# Reading a minibinder interface with a DUF3179 protein, swap by swap

Our target is a bacterial DUF3179 domain-containing protein: MNGFDLSKTDVPADEILSGGPGRDGIPAILRPEFDRASVAAWLAPSDRVLSIEIDSDARAYPIRILNWHEIVNDVVGGVPVVISFCPLCGTGMAFDRRAGDKPLTFGVSGLLYNSDVLMYDHQTESLWSQILMKAISGEMRGKPLRILPLDQTTLADFKARHPSGKVLSTRTEHDRDYGRSPYRDYAYSPLIYFPVSNRDERLPTKEPVAGIIVGGRAKAYPIRRLETGPDRFQDRIGGVALDIEYDKGADLIRVNDPAGRPIPVVRAFWFAWAAFHPRTEIFSTGR

Our starting design is a minibinder of 65 residues: SEDEYIELMVLVFAFKSNGKKVPESDYQKIKEKIEENNDEILEFLEKYFDPEVVEFLVEQGLLKR

A model of the two together, with the target as the first chain:
Amino acid sequence: MNGFDLSKTDVPADEILSGGPGRDGIPAILRPEFDRASVAAWLAPSDRVLSIEIDSDARAYPIRILNWHEIVNDVVGGVPVVISFCPLCGTGMAFDRRAGDKPLTFGVSGLLYNSDVLMYDHQTESLWSQILMKAISGEMRGKPLRILPLDQTTLADFKARHPSGKVLSTRTEHDRDYGRSPYRDYAYSPLIYFPVSNRDERLPTKEPVAGIIVGGRAKAYPIRRLETGPDRFQDRIGGVALDIEYDKGADLIRVNDPAGRPIPVVRAFWFAWAAFHPRTEIFSTGR
Amino acid sequence: SEDEYIELMVLVFAFKSNGKKVPESDYQKIKEKIEENNDEILEFLEKYFDPEVVEFLVEQGLLKR
Repeated sequence: MNGFDLSKTDVPADEILSGGPGRDGIPAILRPEFDRASVAAWLAPSDRVLSIEIDSDARAYPIRILNWHEIVNDVVGGVPVVISFCPLCGTGMAFDRRAGDKPLTFGVSGLLYNSDVLMYDHQTESLWSQILMKAISGEMRGKPLRILPLDQTTLADFKARHPSGKVLSTRTEHDRDYGRSPYRDYAYSPLIYFPVSNRDERLPTKEPVAGIIVGGRAKAYPIRRLETGPDRFQDRIGGVALDIEYDKGADLIRVNDPAGRPIPVVRAFWFAWAAFHPRTEIFSTGR
Repeated sequence: SEDEYIELMVLVFAFKSNGKKVPESDYQKIKEKIEENNDEILEFLEKYFDPEVVEFLVEQGLLKR
């Protein structure tokens, strides 16, 4: 399937589906170029970006670009990173791409698991699930990817927090209209384009959620519930206290443990989060 | 253009997965765009997409080889 070896997989091989594109039919970004945030005039202040900071090197990756490319291979603060975004799941994540002695580089496989993109590494041609945070097939099967803190926020918030930050440039070696989304109204449609292993009707299919995993326990925070709640509150997952901060203006959630260490937050549409975490709790106001 | 064909393929996958649940207007956009650009779209799909996509569109009577 797209030239990948599926003879041994950590997920059911019949649930790995073609998304339509061949291997690299959606071109990943291998040599990203950046502009100073002050020069990114083609973006509106409210435009959504994925952002990361390592050693005072702050970078933003506009979702308008990632809708066409899904994967960026970068070096941030001297750390080799991969930024992944699935438009079908509404999920962006960041990983340290150092697995063993040399950094891996990642491409778009054209394959899906639970409607979520599968990356592949150029070195071994193994398949990697962003949401499972591991290789699921090939030579690297079972190897983890180390998640890095990533904000999904607005350009305006990124610029305010990082005045010297950089924004991924439209100079991508590809001729795309980054002002347009190829997915049109998918985010607002009740339809999904590719199947998932489990459907869960506790929330609407496309309900935006923030997902958190602590001690093997998953919990989803519906964004609409955060929009009507306090800007800062405490919650518990499996006896672990969490300090939760929601910036309504930026639609940005941040979570810290009791030691003040950031806990990774995974934004997703509900249908995708629930497919990967069928036993997920759901945050409710008043409890 | 390639970004127009990528956008078209997103509509095609909506149709392939959901059938008649897709709005009729979206199906007609698929049909019209392919009819207007059959040979260019075929070349694009053969270069960047799985053969199964071409086979599906041919079986639906939307694309001609």

Let's look at the site, which is almost all loop. The target offers a glycine-rich stretch from S18 to G25, a hydrophobic run from L191 to P195, and a region where R176, R180 and R184 lie alongside P182, Y183 and the helical residue W68. The binder lays its first helix across these features, while its residues 48 to 50 meet the glycine-rich stretch.

All the structures and binding outcomes here are computed, and none is measured. Each trial makes a swap or two in the best design so far, which I'll call the baseline.

## Trial 1: I6L/S17L

We begin on the binder's first helix. I6 rests against the target's W68 and R176, while S17 touches target Y193 and hydrogen bonds to its backbone. Both become leucine.

The variant scores far below the baseline, and it cannot be placed reliably on the target. Leucine has no hydroxyl to stand in for serine's, and it branches differently from isoleucine. Either change could be responsible.

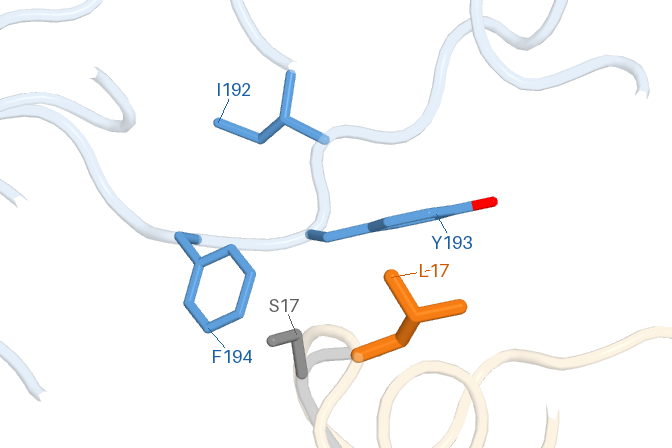
S17L is overlaid on the earlier pose near target I192, Y193 and F194, with the old side chain gray, the new one orange and the target's residues blue. Each close-up shows one of several predicted models, with close polar atoms joined by dashes; the description keeps to bonds found in a majority of the models.

## Trial 2: E2W/A14I

Binder E2 forms a salt bridge with target R176, and A14, farther along the helix, sits against target Y193. They become tryptophan and isoleucine.

Together these swaps are predicted to impair binding severely. No trustworthy pose emerges, so we can only infer the cause: a charge pair is gone, and a branched side chain may crowd Y193.

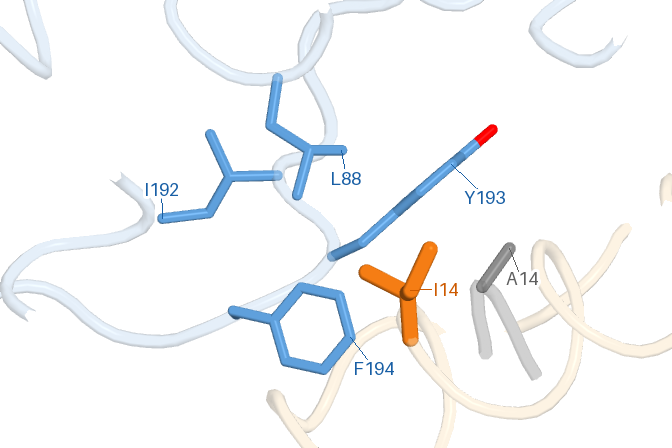
A14I is laid onto the earlier pose among target L88, I192, Y193 and F194.

## Trial 3: S17N/N18V

Now take two neighbours on the binder. S17 has its hydrogen bond to the backbone of target Y193, while N18 leans on target L191 and bonds to the backbone of I192.

With asparagine at 17 and valine at 18, the design scores below the baseline, and its position on the target is uncertain. A valine side chain cannot hydrogen bond, which may matter beside exposed backbone, though we cannot separate that from the swap at 17.

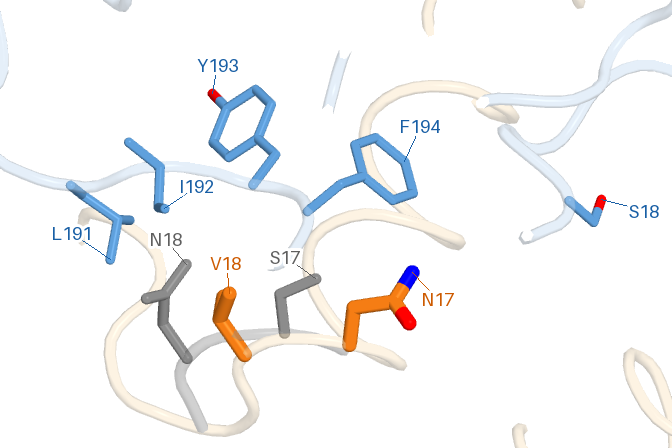
S17N/N18V appears with target S18, L191, I192, Y193 and F194.

## Trial 4: A14E

Here the binder's A14, whose methyl group lies against target Y193, changes on its own to glutamate.

The predicted binding is badly impaired, leaving no dependable pose. A longer, charged side chain probably fits poorly against that aromatic ring. Together with the pair that included isoleucine, this suggests that position 14 has little room to spare.

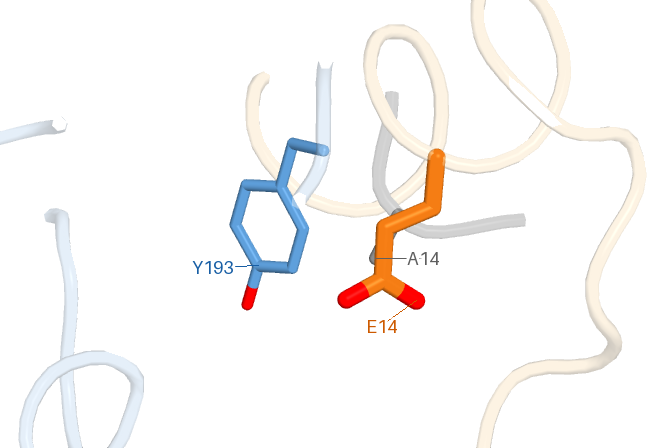
A14E is superimposed on the earlier pose beside target Y193.

## Trial 5: I6Y

Back to binder I6, which contacts the target's W68 and R176. This time it becomes tyrosine.

The swap scores above the baseline. Y6 still lies against W68, and it adds a hydrogen bond to the backbone of target G25. The likely advantage is that tyrosine does two jobs, offering a ring to the tryptophan and a hydroxyl to the nearby loop. We carry I6Y forward.

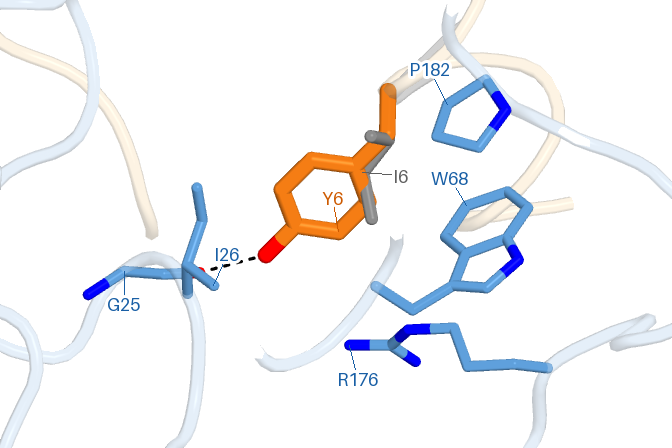
I6Y is shown with target G25, I26, W68, R176 and P182.

## Trial 6: V10I/Y48N

Binder V10 nestles among target P182, Y183 and Y193. On the second helix, Y48 touches target G25 and shares a backbone hydrogen bond with G22. They become isoleucine and asparagine.

This pair is predicted to impair binding. I10 keeps the same partners, and N48 keeps the backbone bond but loses the contact with G25. The cost could come from the missing ring, from an extra carbon in a snug space, or from both.

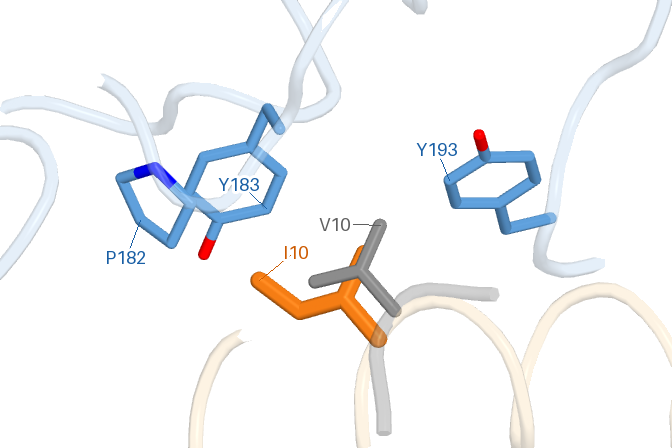
V10I is drawn with target P182, Y183 and Y193.

## Trial 7: E2G/Y48Q

Binder Y48, with its contacts to target G22 and G25, now becomes glutamine. At the same time E2, the salt-bridge partner of target R176, becomes glycine.

The result scores well below the baseline and yields no convincing complex. Glycine removes the charge and tends to loosen a helix, while glutamine gives up a flat aromatic surface. Any of these might contribute.

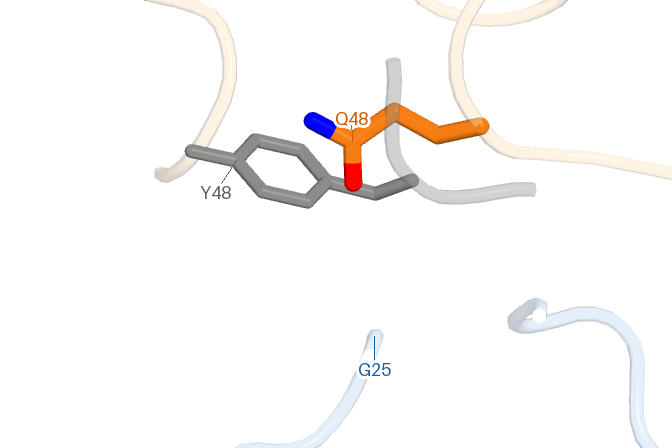
Y48Q is seen next to target G25.

## Trial 8: V10Y

What happens if binder V10 changes alone? Its neighbours are the target's P182, Y183 and Y193, and we swap it for tyrosine.

The prediction is a large impairment, with no reliable placement of the binder. Those surrounding rings probably leave a hollow that suits valine and is too small for tyrosine. That reading also fits the milder setback in the pair containing V10I.

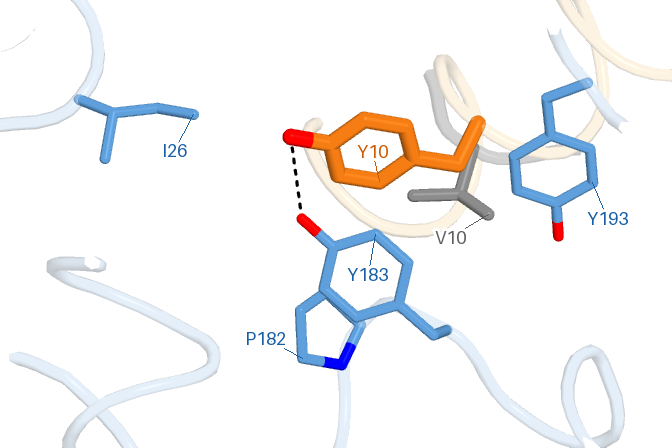
V10Y is pictured among target I26, P182, Y183 and Y193.

## Trial 9: D3E/E4Y

Binder D3 lies against target W68 and R176 and hydrogen bonds to the backbone of D177. Its neighbour E4 only grazes target R180. They become glutamate and tyrosine.

This variant scores far below the baseline, and its pose is unresolved. Glutamate preserves the charge at position 3, but its extra length may spoil the hydrogen bond. E4Y also removes an acid near the target's arginines, so neither swap can take the blame alone.

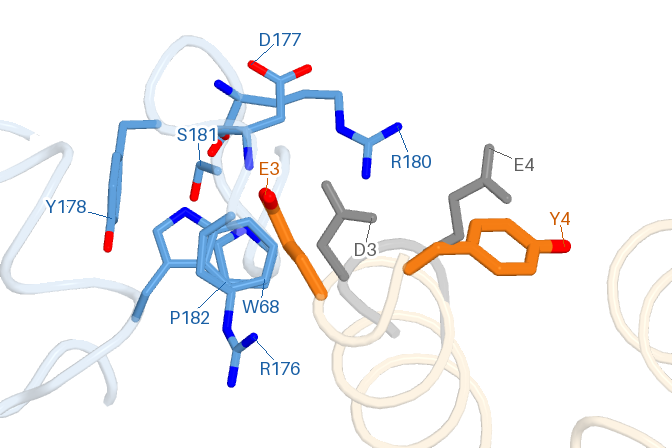
D3E/E4Y is overlaid on the earlier pose with target W68, R176, D177, Y178, R180, S181 and P182.

## Trial 10: F13M/K29E

Binder F13 covers target G19, G20 and F194. Over on the second helix, K29 sits close to target R184, another positive residue. We put methionine at 13 and glutamate at 29.

The pair is predicted to improve binding greatly. M13 stays against G20 and F194, and E29 forms a salt bridge with R184. Elsewhere, binder Y6 trades its bond to target G25 for one to Y183 and picks up I26 and P182, while binder E2 loses its bridge to R176.

Turning repulsion into attraction is an appealing explanation, but flexible methionine may also fit the loops better. Both swaps join the baseline.

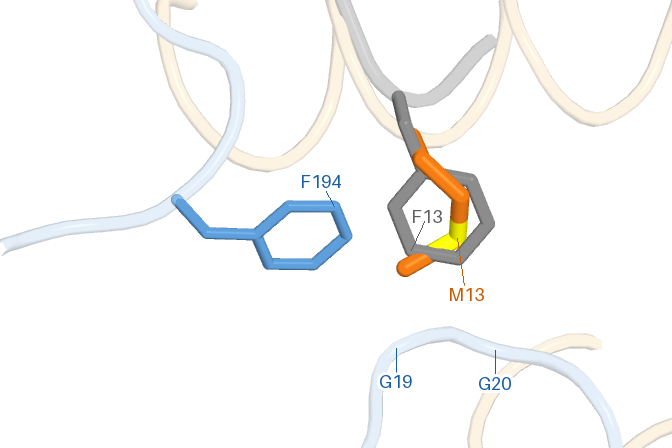
F13M is displayed with target G19, G20 and F194.

## Trial 11: E7L

Binder E7 makes salt bridges with target R180 and R184, and its side chain runs along P182 and R184. It becomes leucine.

That one swap scores far below the baseline, with no credible pose to inspect. Leucine can supply nonpolar surface but cannot pair with an arginine, so the charge is probably what matters here.

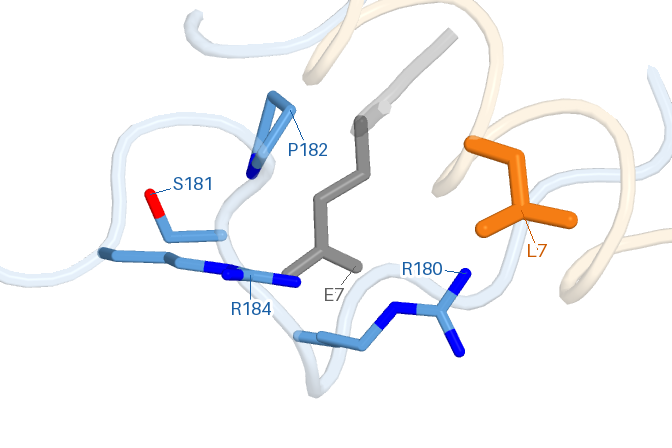
E7L is set onto the earlier pose near target R180, S181, P182 and R184.

## Trial 12: F49N

Let's move to the binder's loop, where F49 rests on target G20 and P21, and substitute asparagine.

Predicted binding is sharply impaired. N49 finds no lasting contact. Binder D3 and D50 lose their hydrogen bonds to the backbones of target D177 and G20, and E7 no longer lies along target R184. New contacts do form, from binder D3 to target R180 and from Y6 to target P21 and N67, but apparently they don't compensate. The phenyl ring likely anchors this loop by covering glycine and proline.

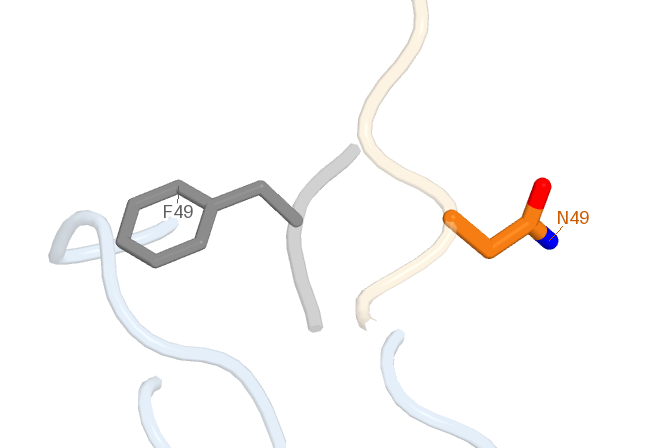
F49N is shown with the old binder laid onto the new pose, and no target residue is near enough to draw.

## Trial 13: N18I/F49V

This time binder F49, the ring on target G20 and P21, becomes valine. N18, which touches target L191 and bonds to the I192 backbone, becomes isoleucine.

The design scores a long way below the baseline, and no pose can be trusted. Valine may be too short to replace the ring, and isoleucine has no amide for the hydrogen bond. We can't tell how the loss divides between them.

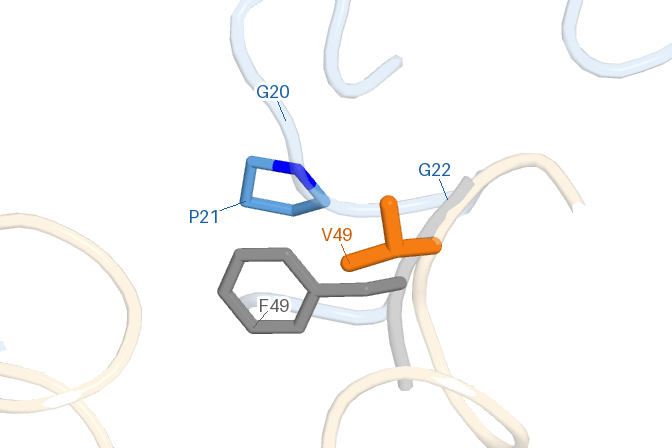
F49V is placed onto the earlier pose beside target G20, P21 and G22.

## Trial 14: S17Y/E29W

Binder S17 still touches target Y193 and bonds to its backbone, and E29 has its salt bridge with target R184. They become tyrosine and tryptophan.

This combination scores above the baseline. Y17 reaches the target's L17, F194 and P195 and hydrogen bonds to the backbone of target S18, while W29 lies against R184. Binder N18 gains a bond to the target's Y193 backbone, and E2 regains R176. Binder Y6 returns to target G25, leaving I26, P182 and Y183.

Tyrosine may help by spanning two target loops, and tryptophan offers the kind of aromatic face that arginine often favors. We don't know their separate effects, but position 29 evidently can do without a salt bridge in this setting. Both swaps are kept.

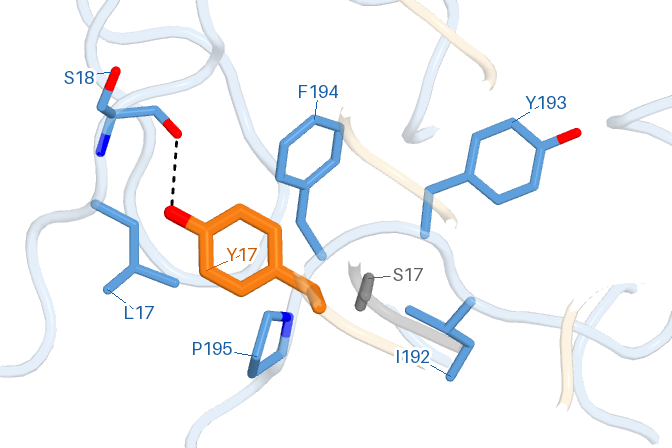
S17Y appears among target L17, S18, I192, Y193, F194 and P195.

## Trial 15: D3Q/Y17L

Binder D3 contacts target W68, R176 and the D177 backbone, and Y17 spans target L17, S18, F194 and P195. We swap in glutamine and leucine.

A large impairment is predicted. Q3 retains the contacts that aspartate made, but the binder's new leucine touches only target F194. Binder E7 and W29 both lose hold of target R184, although V10 gains P182. The reduced reach at 17 is a plausible cause, as is the loss of negative charge near the arginines.

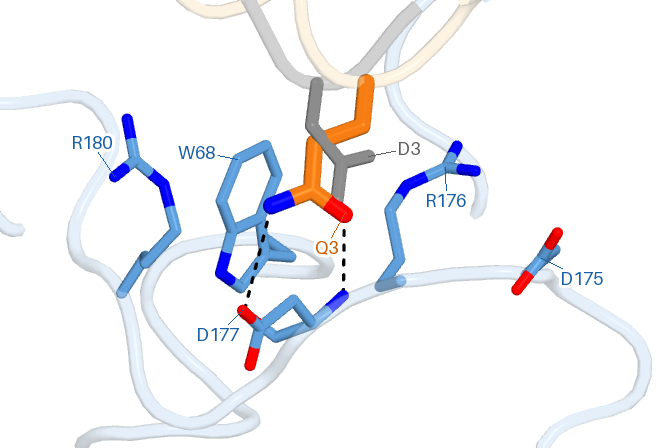
D3Q is drawn beside target W68, D175, R176, D177 and R180.

## Trial 16: F49N

With Y17 and W29 in the baseline, binder F49 still sits on target G20 and P21. Again it becomes asparagine.

It scores far below the baseline here too. N49 has no stable partner, binder D3 loses its bond to target D177, and E7 stops lying along target R184. Binder Y6 shifts from target G25 toward P21, I26 and N67. Seeing this in two backgrounds strengthens the inference that the ring helps seat the whole binder.

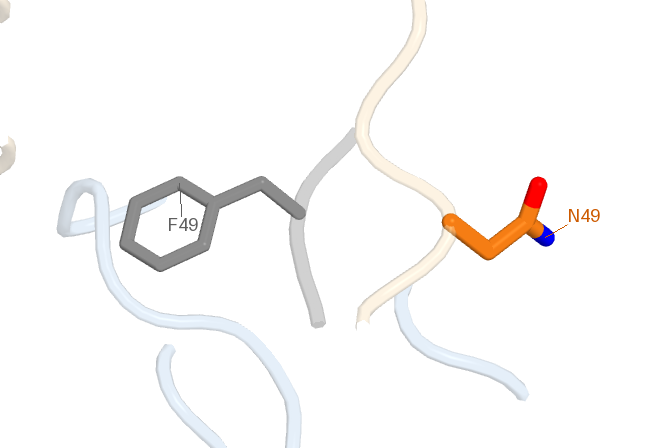
F49N is viewed with the old binder superimposed on the new pose, with no target residue close enough to include.

## The best design and what the target wants

The best design comes from trial 14. It carries I6Y/F13M/S17Y/K29W, scores far above the start, and has a confidently predicted interface.

Here is its sequence: SEDEYYELMVLVMAFKYNGKKVPESDYQWIKEKIEENNDEILEFLEKYFDPEVVEFLVEQGLLKR

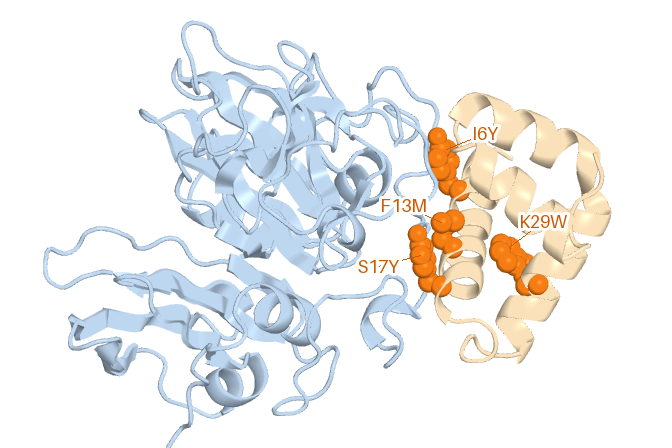
The whole final complex shows the target in pale blue and the binder in pale orange, with side chains that differ from the start as orange spheres.

So what do the predictions favor? The binder's first helix carries most of the interface. Facing the target's arginines, they favor acids, most clearly E7, with E2 and D3 supported only by paired swaps. Against target Y193 they favor small nonpolar residues, V10 and A14. At binder positions 6 and 17 they favor tyrosine, which combines ring contacts with a hydrogen bond to loop backbone, although only position 6 is tested alone.

Paired swaps also point to methionine at binder position 13, a hydrogen-bonding asparagine at 18, tyrosine at 48, and tryptophan or glutamate at 29, opposite target R184. In the binder's loop, the predictions strongly favor keeping F49 over target G20 and P21, where its neighbour D50 adds hydrogen bonds.

For better predicted binding, then, avoid bulk at binder positions 10 and 14, a nonpolar residue at 7, a small polar one at 49, and probably a positive charge at 29.